# Mutating a nanobody against the YtrA repressor

The starting design was a 125-residue nanobody set against a largely helical surface of YtrA, an HTH-type transcriptional repressor from Oceanivirga. Every structure and binding outcome below came from computation, with nothing measured in the lab.

Target sequence: MEFNNKSPIYIQIVDEIIDDIIKKKYVAGEKMISIRDLAVKYTINQNTAMKCLKELELLGIIENRRGIGYFLTEDSKKISSLKKEKVKTSIKNFIKDMSVAGFTKDEIIELIEKEYE

Starting nanobody: QVQLVESGGGVVQTGDSLMLSCTVSGHISDSSTMGWFRQTPRKQREFVAAILSGYEFPIYGNSVKGRFTVSRDNAKNMVYLRMNSLKPEDTAVYFCAVRLKFRYGLGDTDVYDYWGQGTQVTVSS

This is the structural model for those sequences.
Amino acid sequence: MEFNNKSPIYIQIVDEIIDDIIKKKYVAGEKMISIRDLAVKYTINQNTAMKCLKELELLGIIENRRGIGYFLTEDSKKISSLKKEKVKTSIKNFIKDMSVAGFTKDEIIELIEKEYE
Amino acid sequence: QVQLVESGGGVVQTGDSLMLSCTVSGHISDSSTMGWFRQTPRKQREFVAAILSGYEFPIYGNSVKGRFTVSRDNAKNMVYLRMNSLKPEDTAVYFCAVRLKFRYGLGDTDVYDYWGQGTQVTVSS
């Protein structure tokens, strides 16, 4: 995985994990990757790996079962809500970028329609 | 330039309710995240609640889940924290914060761009 300089590394890893969850690469209630294995997978220290899992837990996406590990939530509403938030943010960022580039709303709609053909 | 001003703090008794407000002056986008933190003198700032972006997706710290409700009024540029069933342990200075650049990292104080001055909440026995 290649990291950029615009955000902390752990936030970029969290974003990738959430994308995998949204793509349904995980089963509800499945045991999540351990801190140690996450650190190995992304070549990061364990403190950074812990930050990743703590962020996912704060979002309500994973749950800590003491002494056992982290598990993907069975609450499909939390995952659906997070997906909606990511989509909304992506759309707003796209519109902002197009406006900076000088495109009008009608031009953007026309371009989008052309891409679906 | 963004400025944040908290209000609504005070002294209340255990079991009482209180609502904090945070007025945001200046321009923030719909994609910004608004958060609430609290601090006691001997501890680092503790995450209380946040609303992701302009969409109503509230997130709560474990110590306040089920008792506190965060909400946002984009038309008024305000964020609210309704605190129910207050306990002495909720006594702290409460801070409003805004982050413009990152989607995640809700509990990480280092990723928030602007902070209010704080408002004191004291819960008596």

Numbering runs sequentially along each chain, with no antibody scheme. In CDR3, Tyr104 lay against target Ile11, Val14, Asp15, Ile18, Glu55 and Leu59, while the backbone of binder Gly105 and Leu106 hydrogen-bonded to target Glu55. CDR2 covered target Leu58, Leu59 and the helix around Glu85, and Asp30 in CDR1 formed a salt bridge with target Lys92.

Each variant was compared with the parent sequence, meaning the best design up to that point.

## Leucine in place of Phe102

The change to leucine at CDR3 position 102 was predicted to be about neutral for binding. Phenylalanine had touched target Lys6, Ser7, Pro8 and Ile11. The smaller leucine kept only Ser7 and Ile11, while binder Phe57 picked up target Glu85. The ring's extra reach apparently mattered little here, and the parent sequence kept Phe102.

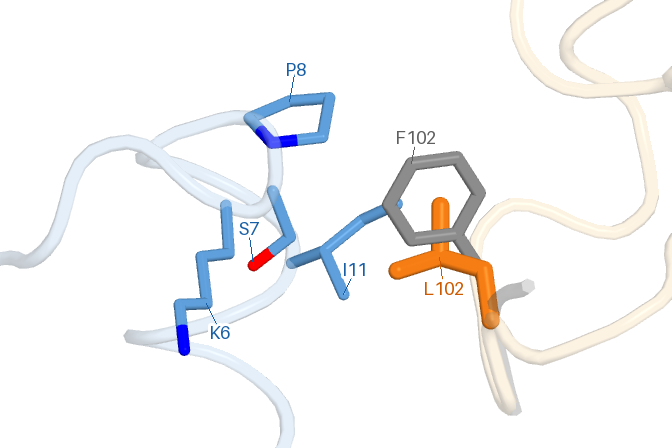
Leucine (orange) in place of Phe102 (gray), with target Lys6, Ser7, Pro8 and Ile11 in blue. These views use one predicted model apiece and draw its polar contacts as dashes; the discussion ignores those that don't recur across predictions.

## Threonine in place of Arg103

Carrying threonine in place of Arg103 in CDR3, the binder formed a stronger predicted interaction than the parent sequence. Arginine had rested against target Lys86, putting like charges together, whereas threonine only grazed target Ile11. Relief of that repulsion was the likely benefit. Binder Phe102 also traded target Ser7, Pro8 and Ile11 for Thr89. The mutation was carried forward.

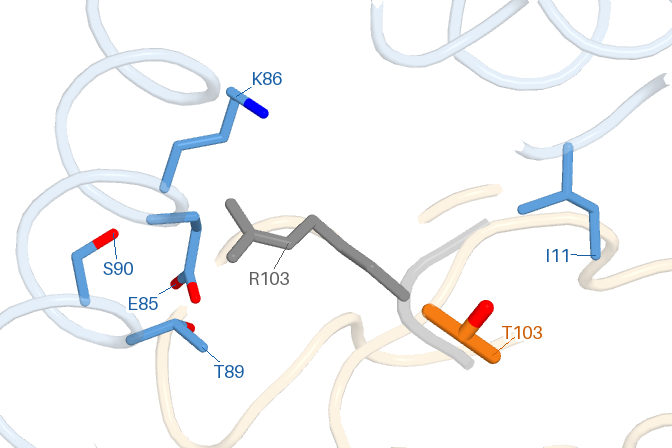
Threonine in place of Arg103, with target Ile11, Glu85, Lys86, Thr89 and Ser90.

## Serine in place of Gly107

With serine in place of Gly107, predicted affinity went up. Either residue at this CDR3 position merely brushed target Glu55 and Leu58, and binder Tyr104 lost a hydrogen bond to target Asp15, so the contacts did not explain the gain. Serine allows less backbone freedom than glycine and may have steadied the loop. It joined Thr103 in the parent sequence.

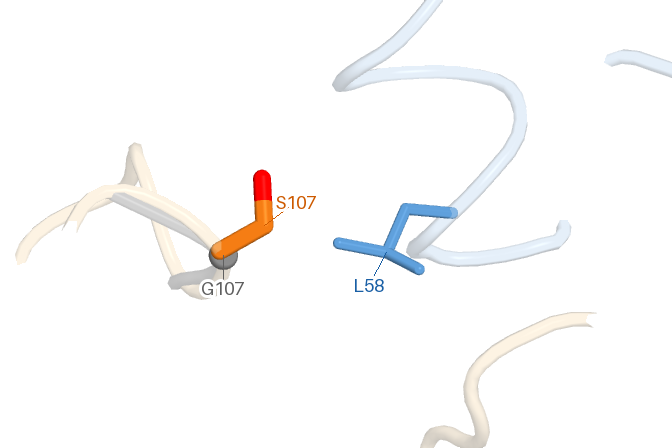
Serine in place of Gly107, with target Leu58.

## Tyrosine in place of Phe57

Putting tyrosine in place of Phe57 in CDR2 helped modelled binding. Both rings sat against target Lys77, Lys78 and Ser81, but nearby binder Tyr55 now reached target Leu59. A hydroxyl may have suited those polar surroundings, or the benefit may have come through the neighbor's added packing. Tyr57 was kept as well.

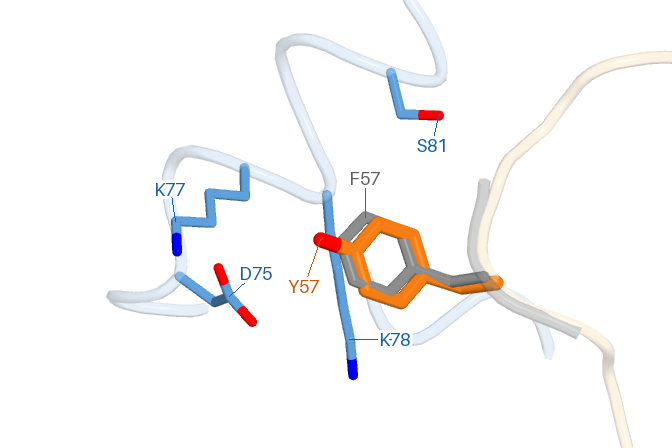
Tyrosine in place of Phe57, with target Asp75, Lys77, Lys78 and Ser81.

## Valine in place of Gly105

With valine in place of Gly105 in CDR3, the computed interaction was weaker than that of the parent sequence. Valine gained packing against target Ile11, Val14 and Glu55 but gave up glycine's backbone hydrogen bond to Glu55. Farther away, binder Tyr55 lost target Leu59, and binder Asp30 lost its salt bridge to target Lys88. Making room for a side chain probably shifted the wider interface, and Gly105 stayed.

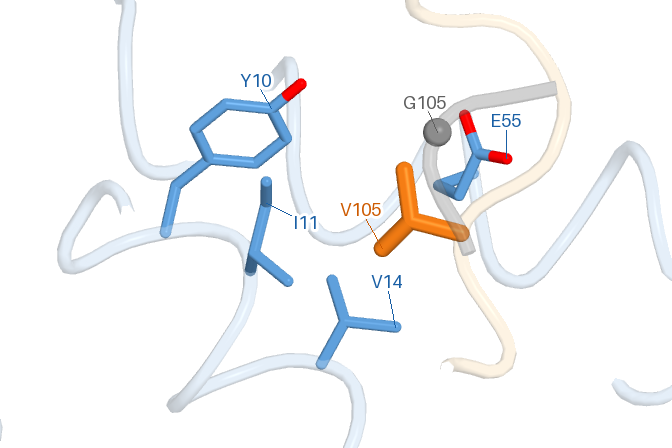
Valine in place of Gly105, with target Tyr10, Ile11, Val14 and Glu55.

## Leucine in place of Val111

Predicted affinity went down with leucine in place of Val111. This CDR3 valine had hardly reached target Ile11, while the longer leucine settled against both Pro8 and Ile11. Added hydrophobic contact often helps, so the contacts left this decline unexplained. The mutation was dropped.

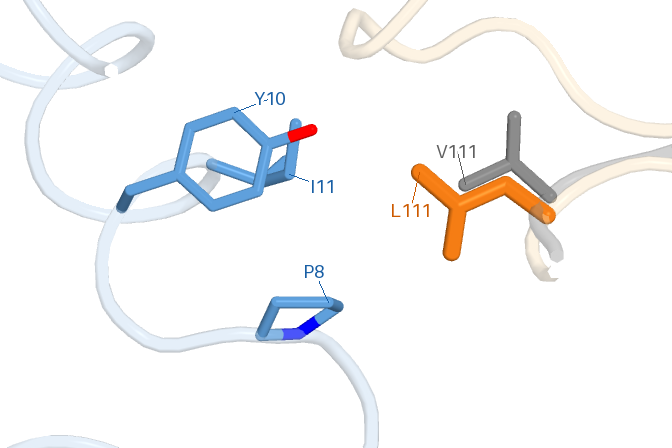
Leucine in place of Val111, with target Pro8, Tyr10 and Ile11.

## Threonine in place of Tyr55

The change to threonine at CDR2 position 55 hurt predicted binding. In the parent sequence, tyrosine hydrogen-bonded to the backbone of target Leu59 and nestled among Leu59, Lys78, Ser81 and Leu82. Threonine instead touched and hydrogen-bonded to target Glu85, presumably being too short to span the same site. Binder Tyr57 took over the Leu59 bond, but binder Gly54 and Glu56 lost their backbone bonds to target Glu85 and Ser81. Tyr55 was retained.

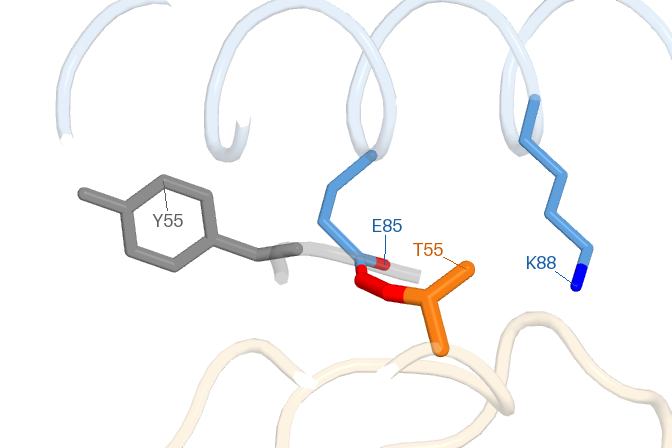
Threonine in place of Tyr55, with the old binder overlaid on the new pose and target Glu85 and Lys88 shown.

## Serine in place of Asp30

Carrying serine in place of Asp30 in CDR1, the binder was expected to hold the target more weakly than the parent sequence did. Aspartate had formed salt bridges with target Lys88 and Lys92, whereas serine offered only a hydrogen bond to Lys92. These lysines seemed to prefer a negative charge to a merely polar group, and Asp30 remained.

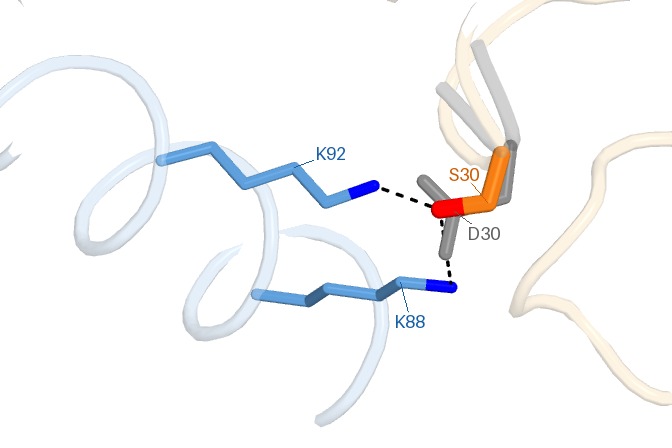
Serine in place of Asp30, with target Lys88 and Lys92.

## Leucine in place of Tyr55

With leucine in place of Tyr55, computed affinity fell. Leucine only skimmed target Ser81 and Glu85, losing tyrosine's packing and its bond to the target Leu59 backbone, which again passed to binder Tyr57. Hydrophobic character alone appeared insufficient here, and the variant was set aside.

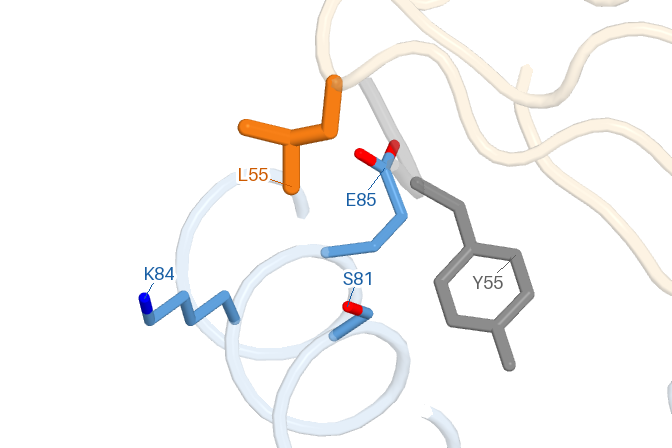
Leucine in place of Tyr55, with the old binder overlaid on the new pose and target Ser81, Lys84 and Glu85 shown.

## Arginine in place of Tyr55

Arginine in place of Tyr55 hurt predicted binding badly. It made no lasting contact with the target, and the binder also lost the Gly54 and Glu56 backbone bonds and the Asp30 salt bridge to target Lys88. A flexible cation was plausibly a poor match for a site lined by leucines and target Lys78. The parent sequence was unchanged.

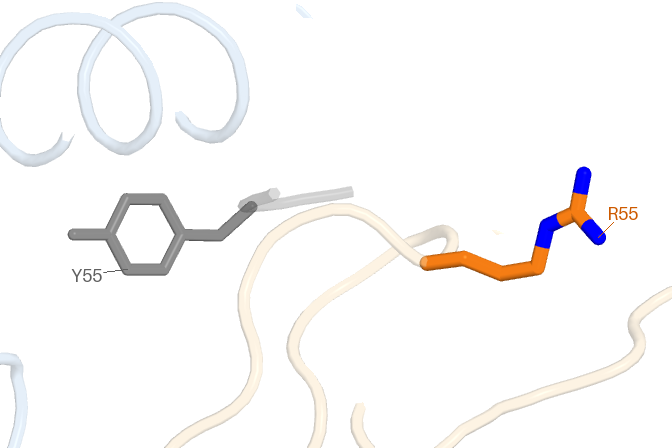
Arginine in place of Tyr55, with the old binder overlaid on the new pose.

## Aspartate in place of Glu56

With aspartate in place of Glu56 in CDR2, the modelled interaction was weaker than the parent sequence's. Glutamate had leaned on target Ser81 and bonded to it through the backbone, while aspartate held no consistent contact. Binder Gly54 lost its bond to target Glu85, and binder Tyr55 left target Leu59. Since the charge was the same, the shorter side chain may have changed how the loop sat. Glu56 stayed.

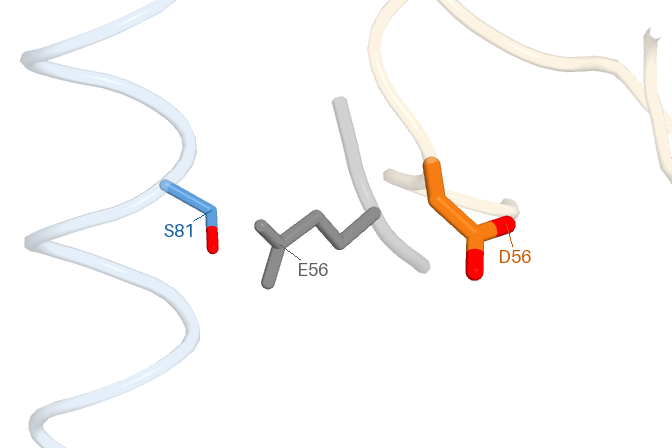
Aspartate in place of Glu56, with target Ser81.

## Histidine in place of Tyr57

Predicted affinity dropped sharply with histidine in place of Tyr57. Histidine kept target Lys78 but lost Lys77 and Ser81, and binder Glu56 no longer packed against Ser81 either. Phenylalanine and tyrosine had both covered this patch, suggesting that it called for a larger, less polar ring. Histidine was not kept.

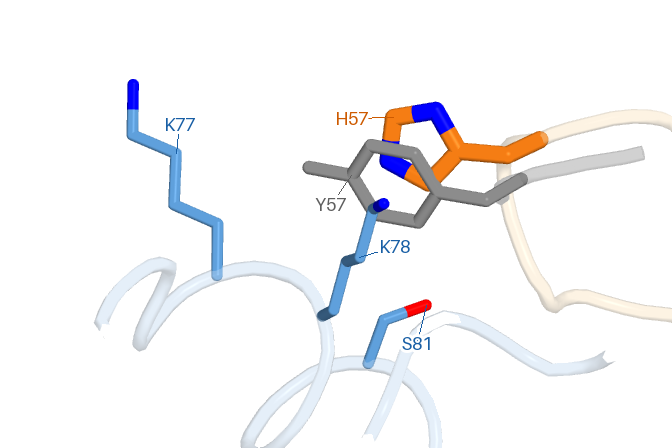
Histidine in place of Tyr57, with target Lys77, Lys78 and Ser81.

## Arginine in place of Tyr104

Carrying arginine in place of Tyr104, the binder had a far weaker predicted interaction than the parent sequence. It could not be placed reliably on the target, so no new contacts could be assigned. Tyrosine had covered target Ile11, Val14, Ile18 and Leu59, and a charge probably suited that greasy surface poorly, even with Asp15 and Glu55 alongside. Tyr104 remained.

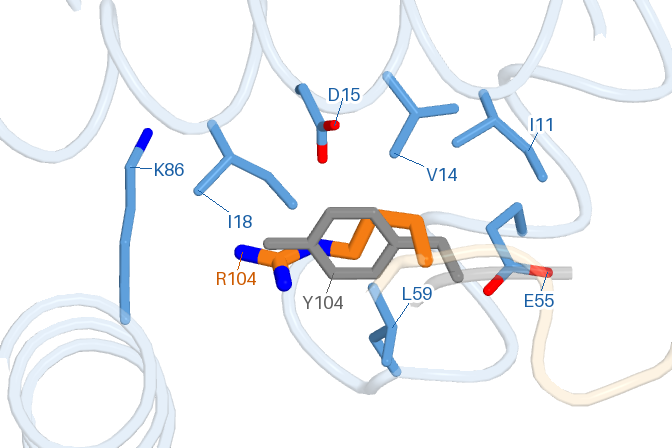
Arginine in place of Tyr104, with target Ile11, Val14, Asp15, Ile18, Glu55, Leu59 and Lys86.

## Phenylalanine in place of Tyr55

The change to phenylalanine at binder position 55 hurt computed binding. The ring still met target Ser81 and Leu82, but the Leu59 backbone bond disappeared, along with packing against Leu59 and Lys78. Because only the hydroxyl was removed, that group likely helped anchor the ring. The parent sequence kept tyrosine.

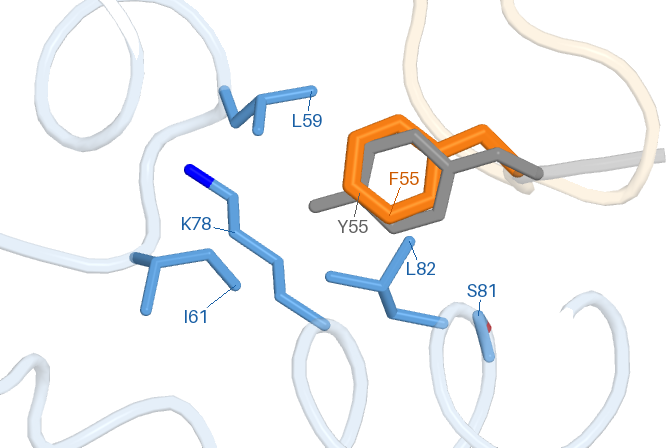
Phenylalanine in place of Tyr55, with target Leu59, Ile61, Lys78, Ser81 and Leu82.

## Glutamine in place of Gly105

With glutamine in place of Gly105, expected affinity fell steeply. Glycine had bonded through its backbone to target Glu55, but this variant gave no trustworthy pose for comparison. Together with the valine result, it suggested that there was little room for a side chain. The mutation was discarded.

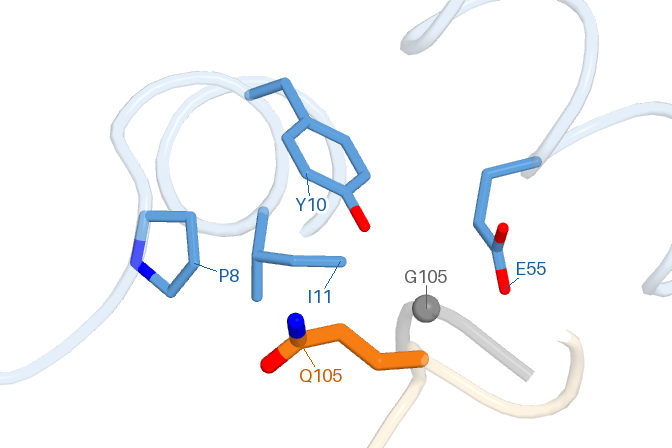
Glutamine in place of Gly105, with target Pro8, Tyr10, Ile11 and Glu55.

## The final design

The best design combined threonine in place of Arg103, serine in place of Gly107 and tyrosine in place of Phe57. It was predicted to bind far better than the start, although confidence in its modelled interface was only moderate.

Final sequence: QVQLVESGGGVVQTGDSLMLSCTVSGHISDSSTMGWFRQTPRKQREFVAAILSGYEYPIYGNSVKGRFTVSRDNAKNMVYLRMNSLKPEDTAVYFCAVRLKFTYGLSDTDVYDYWGQGTQVTVSS

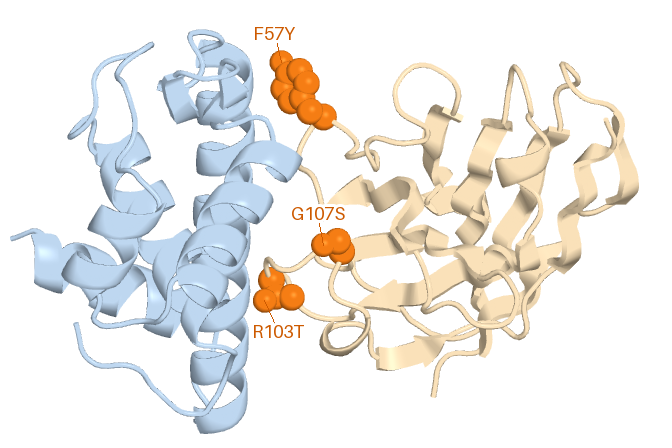
The final complex, with the target pale blue, the binder pale orange, and binder Tyr57, Thr103 and Ser107 side chains as orange spheres.

## What this target wanted from a binder

The predictions favored an interface built on binder tyrosines: Tyr104 over the hydrophobic patch around target Val14, Tyr55 bonding to the target Leu59 backbone, and Tyr57 against target Lys77, Lys78 and Ser81. Around them, they favored an acidic residue at binder position 30 facing target Lys88 and Lys92, glutamate at 56, and glycine at 105, whose backbone met target Glu55. Neutral threonine was preferred at binder position 103, as was serine at 107, for less clear reasons.

They argued against positive charge beside target Lys86, smaller or charged replacements for those tyrosines, and added bulk at binder positions 105 and 111, even where it brought extra packing.